The starting design is an antibody Fv with no reliably predicted way of sitting on its target, barstar (barnase inhibitor) from Micromonospora. All structures and outcomes here come from prediction, and none has been measured.

Target: MSASWVIDLDGDVDRATLGRLRAVLGLSEVGRLGDDWDELFGEVKRTIAGVSTNVGLWRDVDSRGWRLDIDLLAEPDDSDVQDLLAAVRAQVEAAGVQVASIASRR

Starting design: VH: QITLKESGPTLVKPTQTLTLTCTFSGFSLTKSYVLLSWIRQPPGKALEWLASISGSGNKDNNPSLKSRLTVTKDTSKNQVVLTMTNMDPVDTATYYCARGMLMFGRLRGFGVWGQGTLVTVSS VL: DIQMTQSPSSLSTSVGDRVTITCRASQGIIYMLAWYQQKPGKAPKLLIYAANILKSGVASRFSGSGSGTDFTFTISSLQPEDVATYFCQQYRSLPYTFGQGTKLEIK

The predicted pose of the binder on its target:
Amino acid sequence: MSASWVIDLDGDVDRATLGRLRAVLGLSEVGRLGDDWDELFGEVKRTIAGVSTNVGLWRDVDSRGWRLDIDLLAEPDDSDVQDLLAAVRAQVEAAGVQVASIASRR
Amino acid sequence: QITLKESGPTLVKPTQTLTLTCTFSGFSLTKSYVLLSWIRQPPGKALEWLASISGSGNKDNNPSLKSRLTVTKDTSKNQVVLTMTNMDPVDTATYYCARGMLMFGRLRGFGVWGQGTLVTVSS
Amino acid sequence: DIQMTQSPSSLSTSVGDRVTITCRASQGIIYMLAWYQQKPGKAPKLLIYAANILKSGVASRFSGSGSGTDFTFTISSLQPEDVATYFCQQYRSLPYTFGQGTKLEIK
């Protein structure tokens, strides 16, 4: 079973959107949009839908695409993973960001 | 654009100390999630990780070479320096510097590499 | 140290063919594996990290799979520019270790 998930975000993330993403996901305030070389823009260790996770918000330095990396800290069953992903999608959408794709590391 | 470039001697005699400098641009080595590493490749052989230094100053050396290796950084000059003592012909290799990114201390591969510099150890 | 063993050591095949390269870790590395492409006289280029995540800008014909100890790298349809040596790298534990590489050529 996969221990990790990647959520590709659609579109650019401006300052206001970054603030909303950090708030809904509980991310730390690291990285600055004005620093072209910054790639990590927030991280948190938290429980989402009953699943312990590490969540990171990344911007690729070359393509400038935005992603969430979600590492599962335990081996939840498939229904817990689906609840986790639904909760994260809902939080991302509440911040005004569309999800382009969701993929496991399998 | 992010670039890394290795510089230093191309010929070293056995027992001498090798000093290599990685000069980089397009980023600062100041954030804890940025890692700069030295990696070598003997001709026709696998890559071997030597040492790493992070933006926060944390260092790790390959334990098989730990007493021979020193890695330091000068953030004002955008440089990382590798010193390797007591060179031997088996240390002949192309030496690379490479940049990686960390999330919760875990590497996400080495996404940017220098061109490499061949160091030959011979009498 | 975690030893990485690749197979095959070399491979010659035709443009358009599917290419499969395997990498085995001597100890479990979960998903902490990267794949690199290296052309003669050039530095390595990162293609895949975390076993199956394409680095941004990498062609979609490249893919990776596996977890634990057994990993696979695939080129779905070989192109002429894919002639290179490919190798895996584990980053679960220090020292980081690399496979010996697979040299890919076109017939």

H: and L: mark the antibody's heavy and light chains, each numbered sequentially, and unprefixed residues belong to the target. Each candidate is built from and compared with the parent sequence, the best design so far.

Problem: What does H:Arg108Asn do in CDR-H3?

Solution: The modelled interaction gets weaker, and the edit is dropped. A long, positive side chain becomes short and neutral, but with neither design reliably placed, no contact explains the loss.

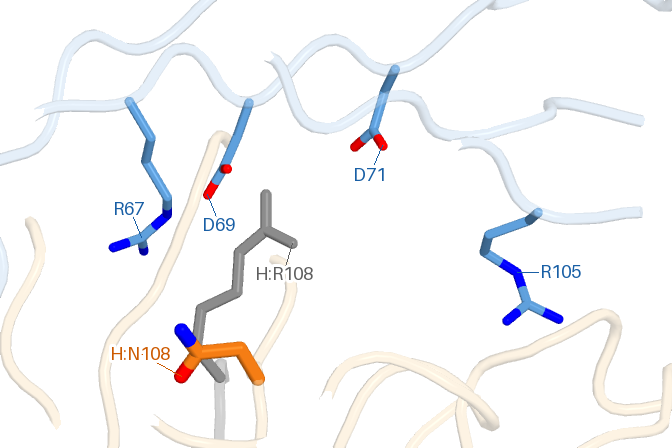
H:Arg108Asn near Asp69 and Asp71, with the old side chain gray, the new one orange and target residues blue. These views use one predicted model apiece and draw its polar contacts as dashes; only those that persist from model to model count as bonds in the text.

Problem: How does L:Asn52Ser/L:Ile53Asp fare in CDR-L2?

Solution: Predicted binding weakens, so the parent sequence stays. The pair shortens an amide to a hydroxyl side chain and swaps hydrocarbon for negative charge. The pose remains uncertain, and neither edit can be singled out.

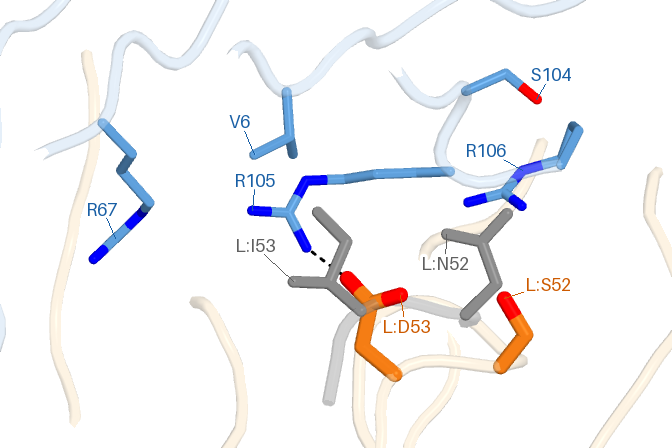
L:Asn52Ser/L:Ile53Asp near Val6, Arg105 and Arg106.

Problem: What follows from H:Met103Leu/H:Phe104Leu in CDR-H3?

Solution: The modelled interaction is about the same, and the pair is not kept. Both positions stay hydrophobic, and the antibody still finds no clear placement.

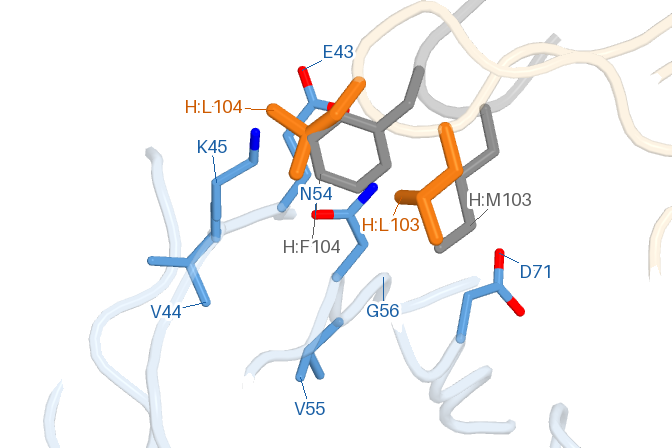
H:Met103Leu/H:Phe104Leu beside Glu43, Val44, Asn54 and Val55.

Problem: What about H:Gly26Leu/H:Phe104His, spanning CDR-H1 and CDR-H3?

Solution: This candidate is predicted to bind more weakly and is set aside. One loop gains bulk and the other a more polar ring, but there are no dependable contacts to interpret.

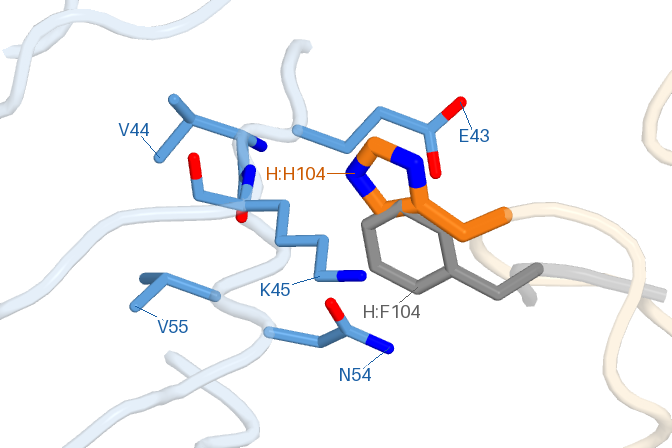
H:Phe104His near Glu43, Lys45 and Asn54.

Problem: How does CDR-H3 respond to H:Arg99Lys/H:Phe104Arg?

Solution: The result is a weaker modelled interaction, leaving the parent sequence unchanged. One positive charge changes shape and another replaces an aromatic ring. Without a settled pose, the cause is unknown.

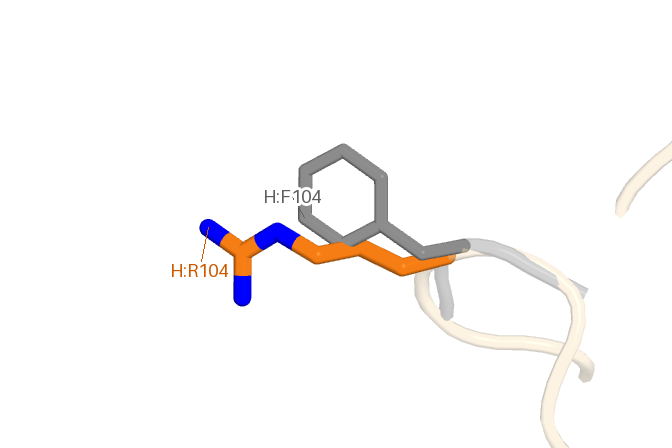
H:Phe104Arg, with the old binder laid onto the new pose and no target residue close enough to draw.

Problem: What comes of H:Gly26Arg/H:Met101Leu, in CDR-H1 and CDR-H3?

Solution: The modelled interaction gets much stronger, and this candidate becomes the parent sequence. A defined pose appears, with H:Arg26 against Trp37 and H:Leu101 against Trp58. Tryptophan's broad ring offers a good surface for both arginine and a branched hydrocarbon, though this candidate cannot tell us which edit matters more.

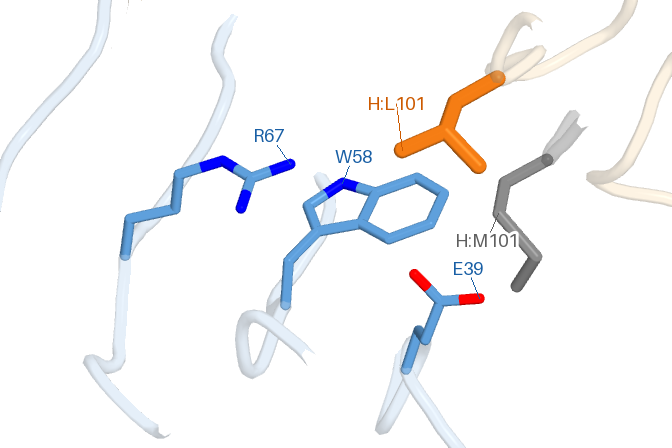
H:Met101Leu with Glu39, Trp58 and Arg67.

Problem: What does H:Phe104Ile change in CDR-H3?

Solution: Predicted binding strengthens, and the edit is carried forward. The phenylalanine lies against Glu43, Val44, Lys45 and Asn54, on two target strands. Isoleucine keeps all but Lys45 and adds a hydrogen bond from its backbone to Glu43, perhaps because a smaller side chain lets the loop settle better.

Elsewhere, H:Tyr33 trades Trp58 for Val30 and a hydrogen bond to Asp38, H:Met103 trades Asp71 for Gly56, and H:Ile2 leaves Val61.

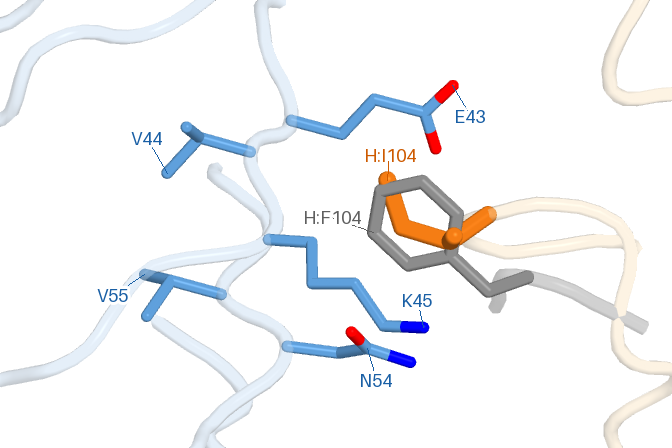
H:Phe104Ile among Glu43, Val44, Lys45 and Asn54.

Problem: What if the same position turns polar, with H:Ile104Asn?

Solution: The modelled interaction holds about level, and isoleucine stays. Asparagine keeps the same packing and backbone bond, and adds a hydrogen bond to the backbone of Val44. That gain may be offset by the cost of taking an amide out of water, or by H:Arg108 coming near the likewise positive Arg67.

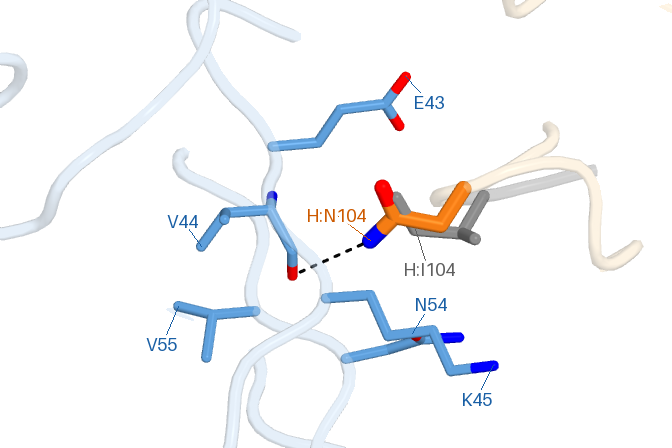
H:Ile104Asn beside Glu43, Val44 and Asn54.

Problem: How does the neighbouring edit H:Met103His fare?

Solution: The modelled interaction gets much weaker, and the candidate is discarded. Methionine stretches across Asn54, Val55, Gly56, Trp58 and Asp69, whereas with histidine the antibody loses its defined pose. A rigid, polar ring probably cannot follow this surface as a flexible, nonpolar chain does.

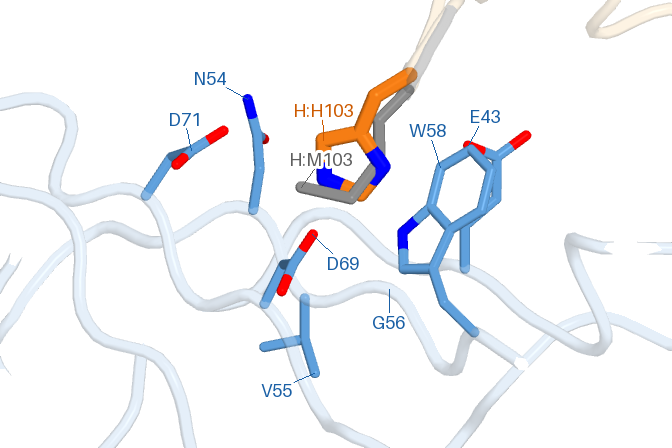
H:Met103His with Asn54, Gly56, Trp58 and Asp69.

Problem: What is the effect of H:Arg108His in CDR-H3?

Solution: Predicted binding is far weaker, so arginine remains. It rests on Asp69 and forms salt bridges with both Asp69 and Asp71, while histidine manages only a hydrogen bond to Asp71. H:Tyr33 also moves from Val30 to Trp58. The acidic pair seems to call for reach and positive charge, which the earlier asparagine also lacks.

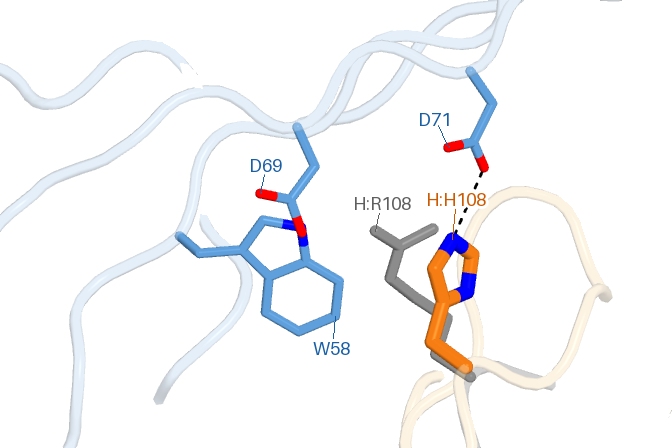
H:Arg108His with Trp58, Asp69 and Asp71.

Problem: What happens with L:Ile53Arg in CDR-L2?

Solution: The modelled interaction grows stronger, and the edit joins the parent sequence. Isoleucine simply touches Ser4 and Val6. Arginine keeps the Val6 contact, hydrogen-bonds to Ser4 and the backbone of Trp5, and reaches Asp69 and Asp71 to form salt bridges. A second positive charge at this acidic patch plausibly explains the gain, and H:Ile104 also picks up Lys45.

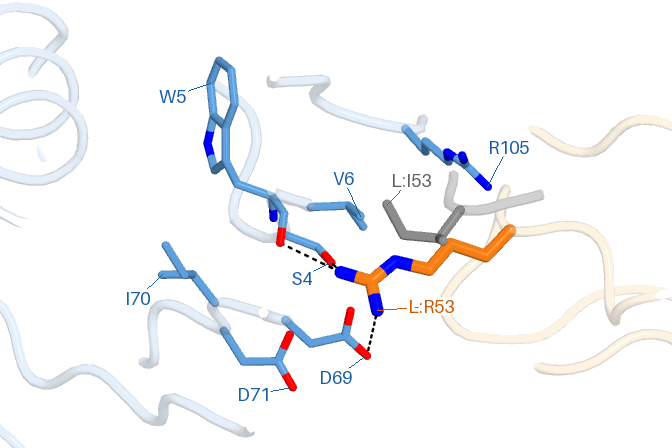
L:Ile53Arg among Ser4, Trp5, Val6, Asp69 and Asp71.

Problem: And what does arginine do in CDR-H3, as H:Met103Arg?

Solution: It leaves the modelled interaction much weaker and is not kept. Methionine's contacts in the parent sequence include Asp69 and Asp71, yet arginine here yields no dependable pose. Nearby acids apparently do not make up for forcing a large charged group against Val55, Gly56 and Trp58.

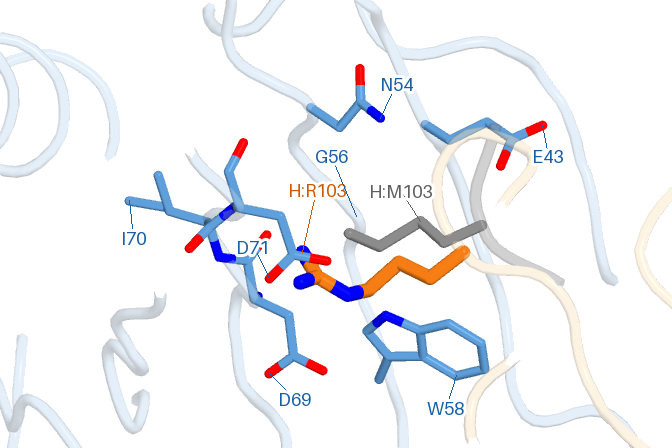
H:Met103Arg laid onto the earlier design's pose, near Gly56, Trp58, Asp69 and Asp71.

Problem: How does H:Ser28Pro/L:Tyr31Phe, in CDR-H1 and CDR-L1, compare?

Solution: Predicted binding gets stronger, and both edits are retained. H:Ser28 has no consistent partner, but proline sits against Trp37. H:Lys31 joins it there and loses its salt bridge to Asp35, while H:Ile2 and H:Arg26 withdraw from the ring. H:Tyr33 gains a hydrogen bond to the backbone of Leu40.

Without tyrosine's hydroxyl, L:Phe31 keeps Ala3 and Asp71 and adds Leu73. Both edits bring nonpolar surfaces together, so either or both could account for the gain.

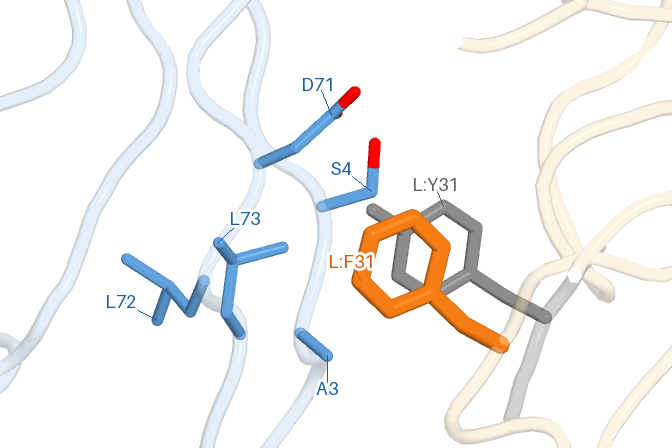
L:Tyr31Phe beside Ala3, Asp71 and Leu73.

Problem: What does the CDR-H1 reversal H:Arg26Gly do?

Solution: The modelled interaction hardly changes, and the parent sequence keeps arginine. Either residue only grazes Trp37, although with glycine H:Tyr33 loses Trp58 and its bond to the Leu40 backbone. This hints that H:Met101Leu is the more important half of the earlier pair, but arginine may have mattered before H:Pro28 covered Trp37.

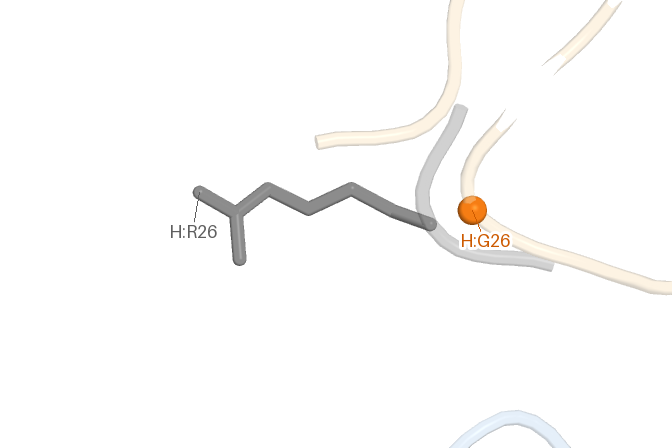
H:Arg26Gly, with no target residue near enough to be drawn.

Problem: What does the CDR-H3 reversal H:Ile104Phe do?

Solution: The modelled interaction becomes far weaker, so isoleucine stays. Both residues touch the same partners and make the backbone bond to Glu43, so local contacts do not explain the drop. The larger ring may disturb its surroundings: H:Met103 loses Asp69, H:Tyr33 loses its bond to the Leu40 backbone, and H:Arg108 approaches Arg67.

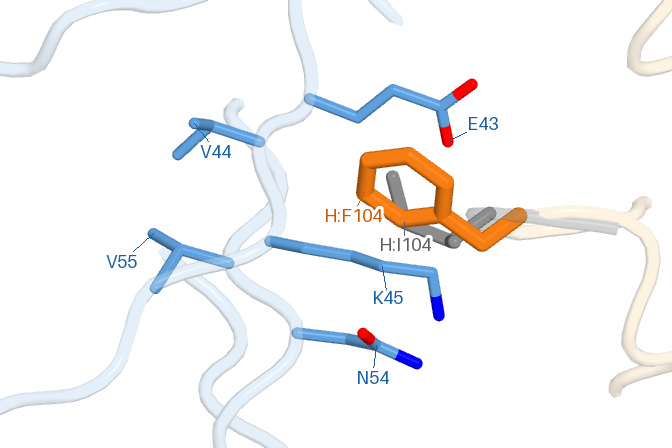
H:Ile104Phe among Glu43, Val44, Lys45 and Asn54.

Problem: What results from H:Tyr33Ser/L:Arg53Gln, in CDR-H1 and CDR-L2?

Solution: Predicted binding weakens sharply, and both edits are dropped. H:Tyr33 lies against Val30, Glu39, Leu40 and Trp58, with hydrogen bonds to Asp38 and the backbones of Glu39 and Leu40. Serine retains only a contact with Leu40.

L:Gln53 merely brushes the target, giving up arginine's hydrogen bonds to Ser4 and Trp5 and its salt bridge with Asp69. New contacts from H:Leu101 to Glu39 and L:Asn52 to Arg105 evidently fail to compensate. How the loss divides between the edits is unknown.

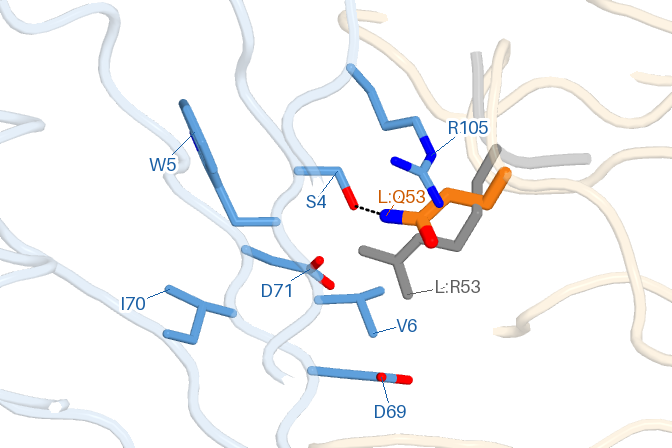
L:Arg53Gln near Ser4, Trp5, Val6 and Asp69.

Problem: How does H:Met103Trp fare in CDR-H3?

Solution: A much weaker modelled interaction results, and methionine stays. Tryptophan keeps methionine's partners except Asp71 and adds a hydrogen bond to Glu43, but the antibody shifts. H:Lys31 leaves Trp37, H:Tyr33 loses Val30 and its bond to Asp38, and H:Arg108 nears Arg67. The bulky ring seems to fit only at the expense of CDR-H1.

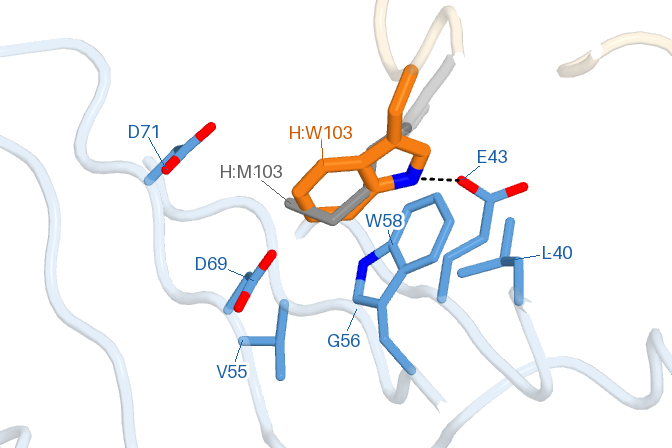
H:Met103Trp with Glu43, Val55, Gly56 and Trp58.

The best design overall carries H:Gly26Arg/H:Ser28Pro/H:Met101Leu/H:Phe104Ile/L:Tyr31Phe/L:Ile53Arg. Its interface is confidently predicted, and its modelled interaction is much stronger than that of the starting design.

Final design: VH: QITLKESGPTLVKPTQTLTLTCTFSRFPLTKSYVLLSWIRQPPGKALEWLASISGSGNKDNNPSLKSRLTVTKDTSKNQVVLTMTNMDPVDTATYYCARGLLMIGRLRGFGVWGQGTLVTVSS VL: DIQMTQSPSSLSTSVGDRVTITCRASQGIIFMLAWYQQKPGKAPKLLIYAANRLKSGVASRFSGSGSGTDFTFTISSLQPEDVATYFCQQYRSLPYTFGQGTKLEIK

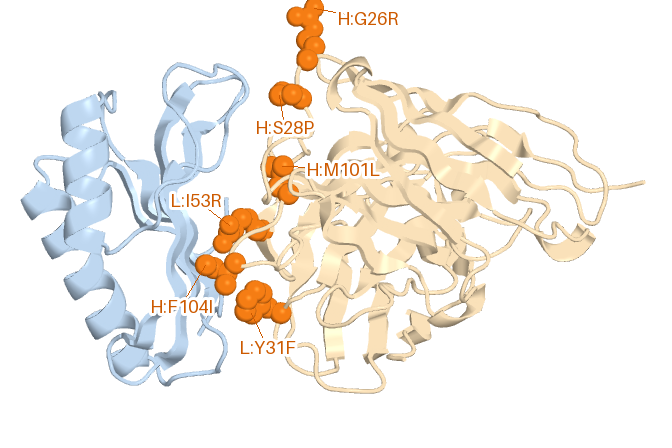
The whole final complex, with the target pale blue, the binder pale orange and side chains that differ from the start as orange spheres.

The predictions favor a binder whose CDR-H3 fits closely over the target's strands, with H:Leu101 on Trp58, flexible H:Met103 across Asn54, Val55 and Gly56, and a modestly sized residue at H:104, isoleucine or asparagine, beside Glu43. They also favor long, positive side chains facing the acids: H:Arg108 and L:Arg53 at the Asp69 and Asp71 patch, with H:Arg99 pairing with Glu39.

Around this core, the preferred model has H:Tyr33 supplying both a ring and hydrogen bonds from Asp38 to Leu40, and nonpolar H:Pro28 and L:Phe31 meeting Trp37 and Leu73, though none of these three is tested alone. In that setting, H:26 accepts arginine or glycine.

The predictions argue against rings or positive charge at H:103, phenylalanine at H:104, shorter and less charged residues at H:108, and trimming H:Tyr33 and L:Arg53 together.